# Designing a minibinder for an Arf-GAP domain

A phenylalanine, large, flat and hydrophobic, sits one position from the end of the target chain, on a loop within reach of the binder. The target is an Arf-GAP domain-containing protein from Protostomia, possibly a single domain of it, and the binder has 64 residues in three helices. All structures and outcomes here are computed, and no experiment supports them.

Target: MAAREKTRDELDMQTLRELASLPANKFCFDCGQRGTTYVNVTIGAFVCSACGGLLRGLNPPHRVKSLTVCSFTEVEMDRIKSRGNENNSTVPGQSTNAPQTNTKNPFL

Starting binder: PSPRQRLERFAELQRELLEGLSPAGRAEFERVLAAMVGMSFEEYRRARIEAVEFLRRIRARERQ

Each candidate is compared with the parent sequence, the best design up to that point.

## Q14T/E30M

Binder Q14, in helix 1, hydrogen-bonds to the backbone of target N59, while E30 in helix 2 grazes target P60. Can threonine and methionine stand in?

Prediction: The pair is predicted to be highly damaging. No reliable pose emerges. Threonine may be too short to reach N59, though either substitution could be responsible.

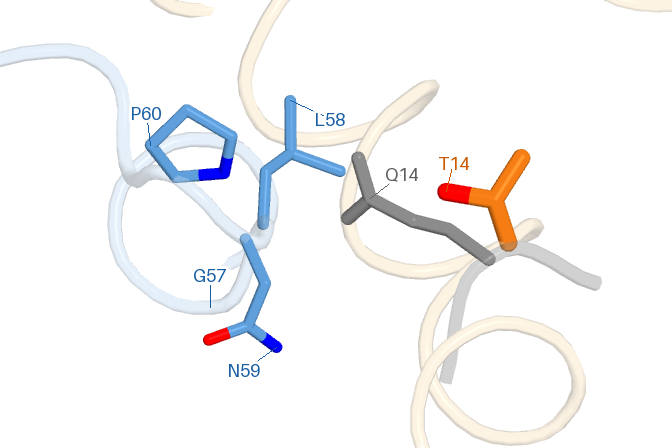
Q14T, overlaid on the parent pose near target L58, N59 and P60, with the old side chain gray, the new one orange and the target blue. Only one of the repeated predictions is pictured each time, with dashes for its possible hydrogen bonds; the text follows the consensus of the predictions, so the two can differ.

## F41D/R48A

In binder helix 3, F41 rests against target F29, A45, R83 and N85, and R48 forms a salt bridge with target D30. What do aspartate and alanine do here?

Prediction: The candidate comes out far behind, with its placement uncertain. Alanine cannot form the salt bridge, and aspartate puts a charge beside an aromatic ring; both are plausible costs.

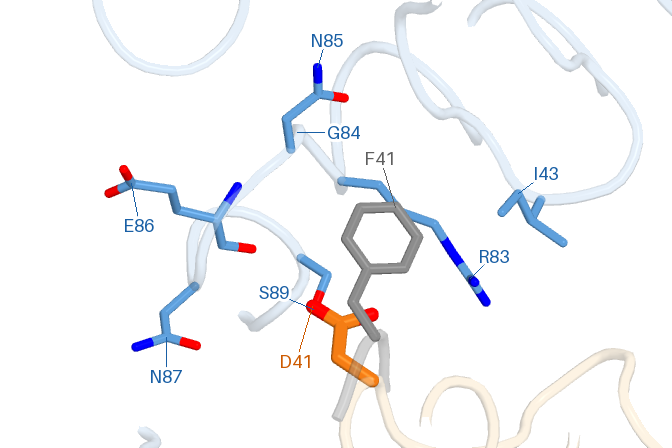
F41D, overlaid on the parent pose near target I43, R83 and N85.

## F41N

What if only binder F41, with those same contacts, changes to neutral asparagine?

Prediction: The substitution is predicted to be tolerated, and the parent stays. In a shifted pose, N41 touches target F29 and N88 and hydrogen-bonds to R83 and the backbones of G84 and N87. Polar contacts apparently compensate for the ring.

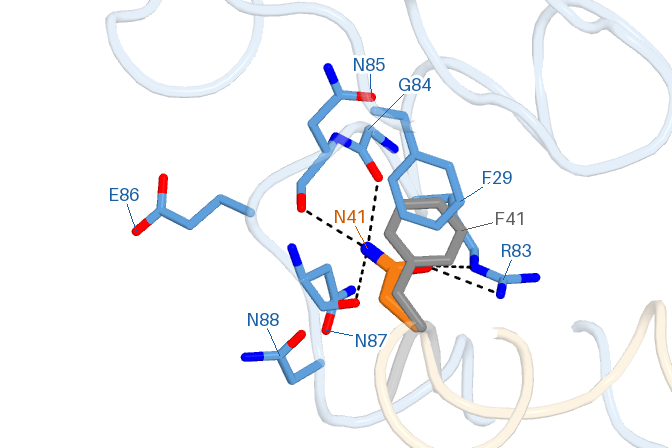
F41N near target F29, R83 and N88, with the old binder overlaid on the new pose.

## V37L

Binder V37, in the loop before helix 3, hydrogen-bonds through its backbone to target R83. Does a longer side chain matter?

Prediction: Leucine is predicted to destabilize the complex severely, leaving no dependable pose. It has the same backbone groups, so the old contact does not explain the result.

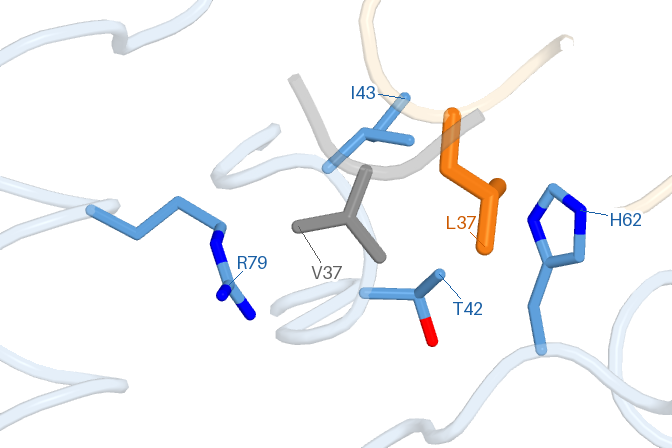
V37L near target T42, I43, H62 and R79.

## F29Y

The binder's own F29, in helix 2, brushes target N59. What does adding a hydroxyl do?

Prediction: The predicted effect is negative, and the binding mode is unresolved. The hydroxyl may lack room or a partner, but so faint a contact offers little evidence.

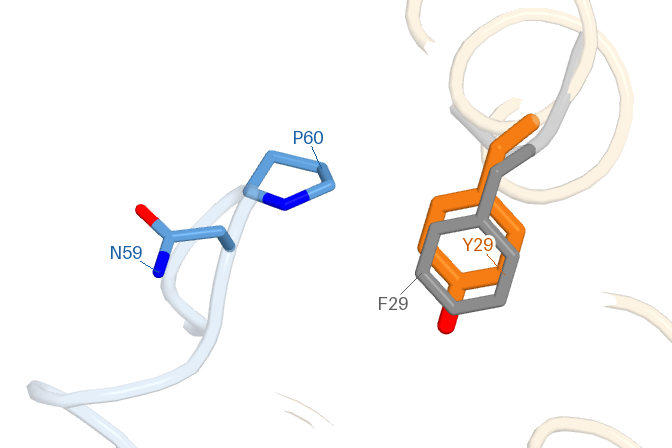
F29Y, overlaid on the parent pose near target N59 and P60.

## R6L/L7I

In binder helix 1, R6 only skims target L108, while L7 nestles against D30, C51, L54 and L55. How do leucine and isoleucine compare?

Prediction: They come out far behind, without a trustworthy pose. Isoleucine branches nearer the backbone and may fit the hydrophobic patch poorly, although R6L could also contribute.

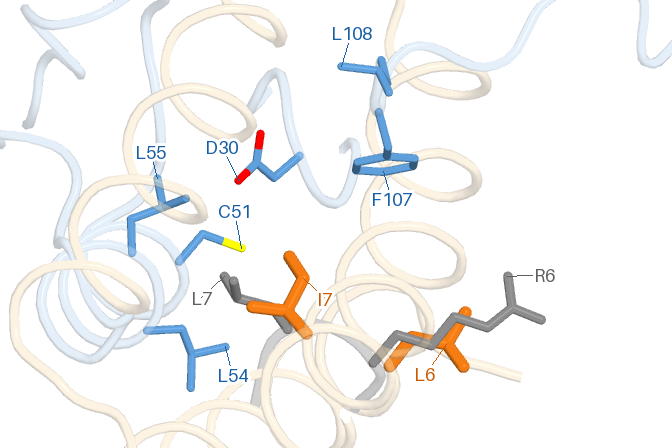
R6L/L7I near target D30, C51, L54, L55 and L108.

## S40T/I49H

Binder S40, in a loop, has no lasting target contact, and I49 in helix 3 leans on target F107. Do threonine and histidine suit these places?

Prediction: The pair is predicted to be damaging. Its pose is uncertain. Histidine is more polar than isoleucine and may suit F107 less, but its effect is not isolated.

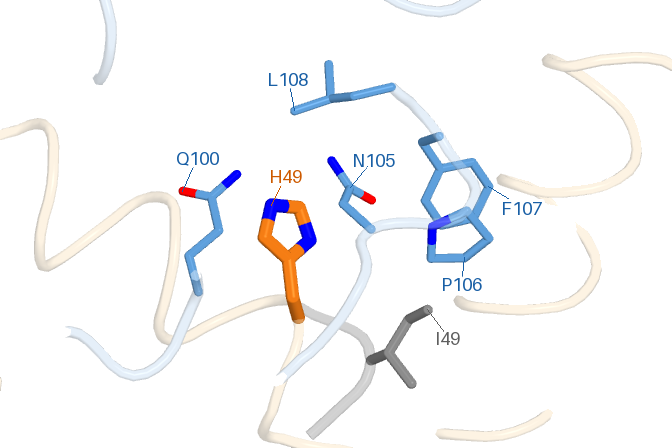
I49H near target N105, F107 and L108.

## L18I/I49R

Binder L18, in helix 1, touches target N59, and I49 meets target F107. What follows from isoleucine at the first and arginine at the second?

Prediction: This candidate also falls behind, with no settled placement. Both polar replacements of I49 are consistent with a hydrophobic preference, yet each comes with another substitution.

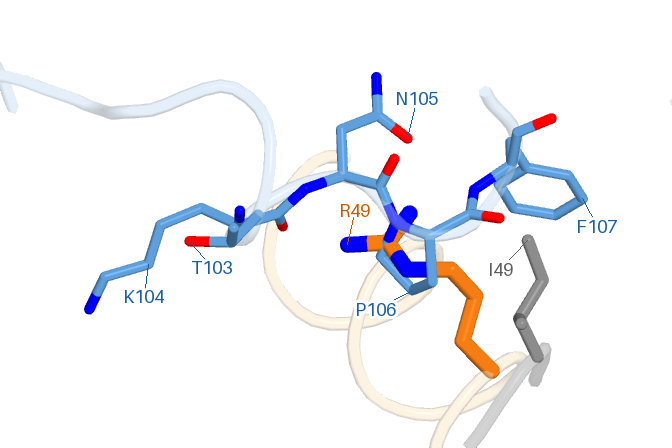
I49R, overlaid on the parent pose near target N105, P106 and F107.

## E30W

Binder E30 lies just within reach of target P60. Aromatic rings often stack on proline, so how does tryptophan fare?

Prediction: It is predicted to be strongly damaging, and no credible pose results. Methionine here also belongs to a losing candidate, so glutamate's charge or helix preference may matter more than its contact.

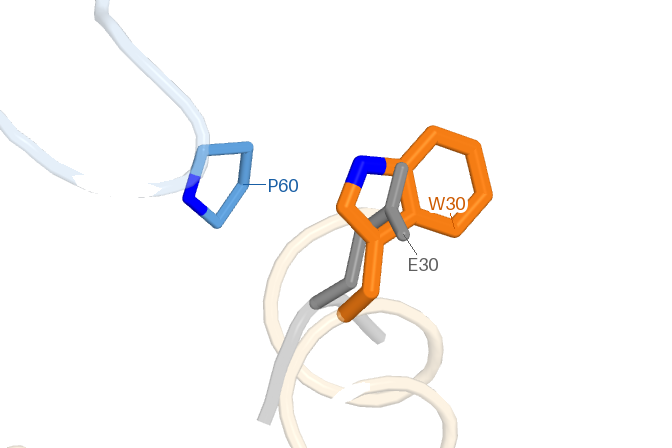
E30W, overlaid on the parent pose near target P60.

## M39D

Binder M39, in the loop before helix 3, makes a backbone hydrogen bond to target R83. What happens with a short, acidic side chain?

Prediction: The candidate comes out far ahead and becomes the parent sequence. D39 keeps the backbone bond and adds salt bridges to target R79 and R83, the likely source of the gain.

The pose shifts too. Binder F29 and L33 settle against target N59, and Y44 against T42, while binder L7, F10 and L18 lose target C51, L58 and N59, respectively.

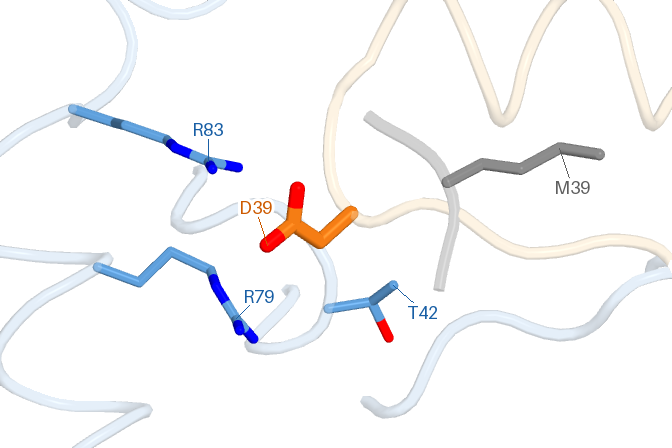
M39D near target T42, R79 and R83, with the old binder overlaid on the new pose.

## R4L/F41G

Binder R4, in helix 1, contacts target C31 and A50 and hydrogen-bonds to Q33; F41 now lies against target F29 and I43. What changes with leucine and glycine?

Prediction: The predicted effect is neutral, so neither is kept. L4 retains only A50, and G41 makes a backbone hydrogen bond to target N88. As the pose moves, D39 loses R79, but binder P3, L7 and Y44 gain target C31, C51 and I43, respectively. Gains and losses seem to cancel.

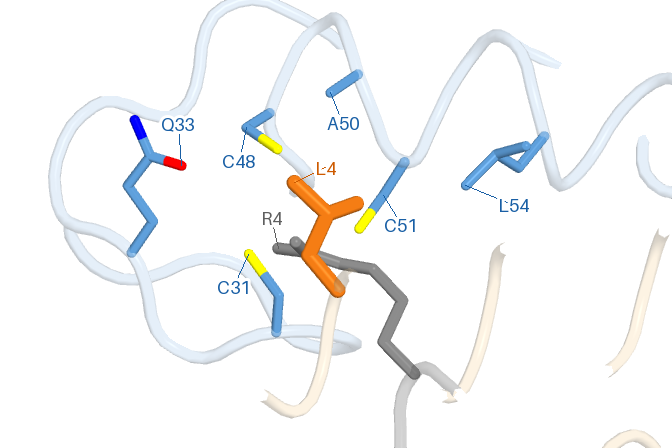
R4L near target C31, Q33, A50 and C51.

## R45E

Binder R45, in helix 3, now rests on target L108. What does reversing its charge do?

Prediction: Glutamate is predicted to destabilize the complex. E45 hardly reaches L108, although binder R48 gains hydrogen bonds to target H62 and the P60 backbone. Arginine's longer side chain probably covers the leucine better.

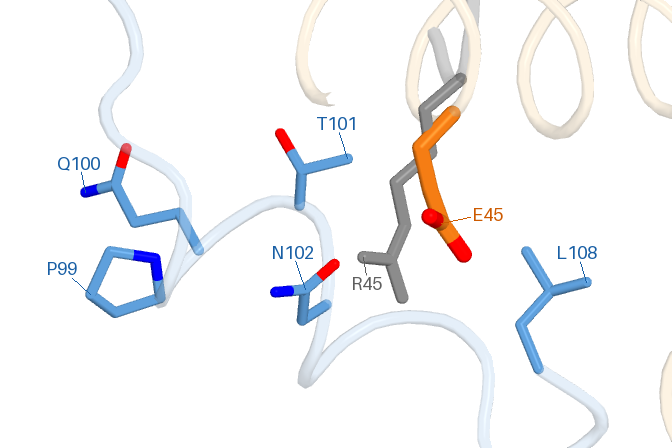
R45E near target P99, Q100 and L108.

## E8R/F41N

Binder E8, in helix 1, touches target L54, and F41 contacts target F29 and I43. How do arginine and asparagine perform together?

Prediction: The pair is predicted to be advantageous, and both carry forward. R8 and N41 keep their predecessors' partners, so contacts do not explain the gain. F41N alone is neutral in the earlier parent, but the different background prevents crediting E8R.

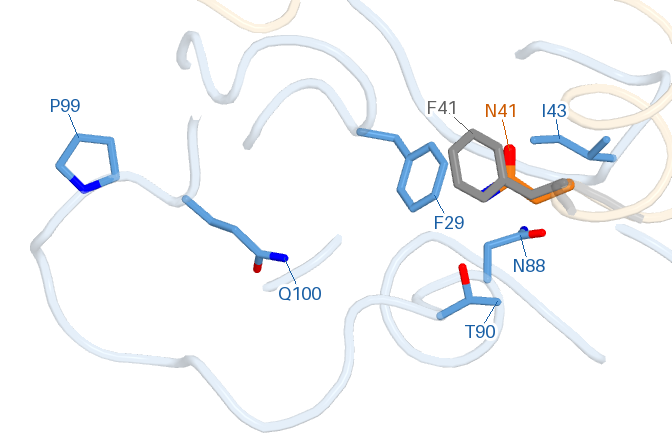
F41N near target F29, I43 and N88.

## L13M/R56L

Binder L13, in helix 1, lies against target F107, while R56 in helix 3 has no persistent partner. What do methionine and leucine bring?

Prediction: Together they are predicted to stabilize the complex, giving a new parent sequence. M13 reaches target F107 and L108, and L56 joins it at F107. Better burial of the target's hydrophobic tail is a likely reason, though the two contributions cannot be separated.

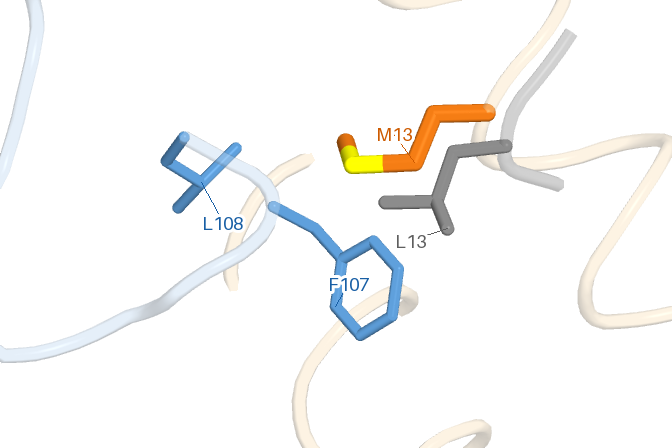
L13M near target F107 and L108.

## F10D/M13Y

In binder helix 1, F10 touches target L108, and M13 touches both F107 and L108. Can aspartate and tyrosine take over?

Prediction: The predicted effect is strongly negative, with no reliable pose. A charge beside leucine may be costly, and tyrosine may not fit where flexible methionine does.

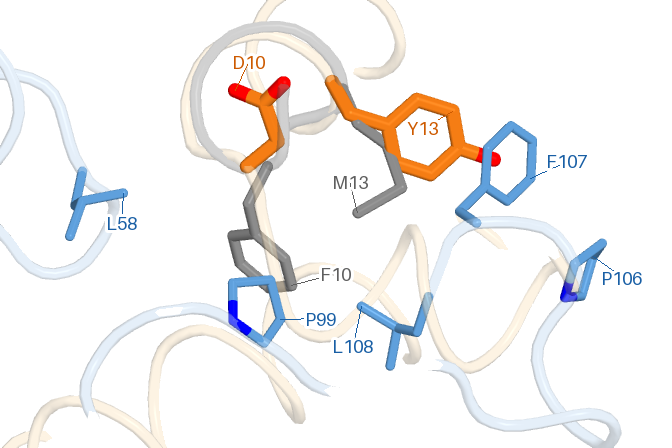
F10D/M13Y, overlaid on the parent pose near target L58, F107 and L108.

## E53F

Binder E53, in helix 3, makes no sustained target contact. Does phenylalanine find one?

Prediction: The candidate comes out level, and the parent stays. F53 finds no steady partner either. Binder F10 and I49 gain target F107, and R45 gains L108, without an evident net benefit.

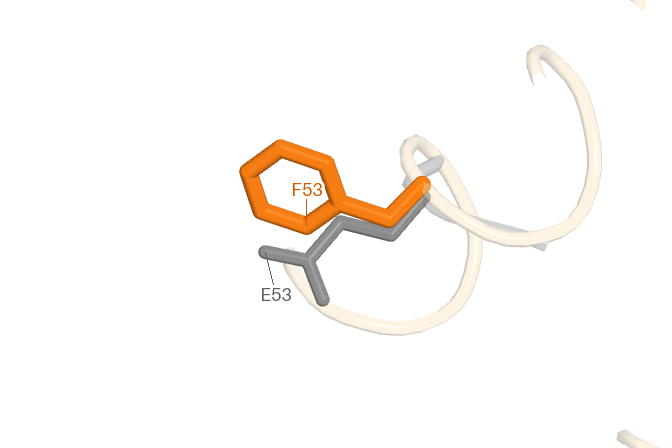
E53F, with the old binder overlaid on the new pose and no target residue close enough to draw.

## What this target wants from a binder

The best design carries E8R/L13M/M39D/F41N/R56L. It comes out far ahead of the start in the prediction, with a confidently modelled interface.

Final binder: PSPRQRLRRFAEMQRELLEGLSPAGRAEFERVLAAMVGDSNEEYRRARIEAVEFLLRIRARERQ

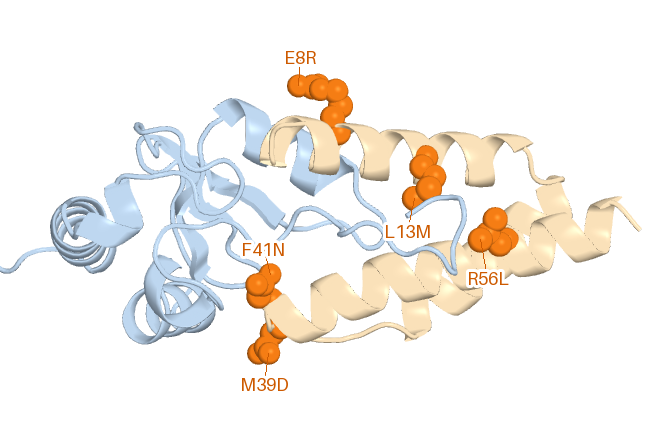
The final complex, with the target pale blue, the binder pale orange and side chains that differ from the start as orange spheres.

The predictions most clearly favor aspartate at binder position 39, facing target R79 and R83. They also favor hydrophobic cover for target F107 and L108, supplied by binder F10, M13 and L56.

Elsewhere in the model, binder L7 fits against target L54, L55 and L58, flanked by R4 and R8. Binder Q14 hydrogen-bonds to the target N59 backbone, while F29, L33, Y44 and A47 gather around N59 and P60. Binder R45 and R48 reach the backbones of target T96 and N97, suggesting a role for long hydrogen-bond donors. Position 41 needs no aromatic ring: asparagine touches target F29 and I43 and bonds to the N88 backbone.

The predictions disfavor the single binder substitutions F29Y, E30W, V37L and R45E. More tentatively, since the evidence comes from pairs, they argue against shortening Q14 or R48, replacing L7 with isoleucine, and placing polar or charged side chains at positions 10 and 49, near the target's hydrophobic tail.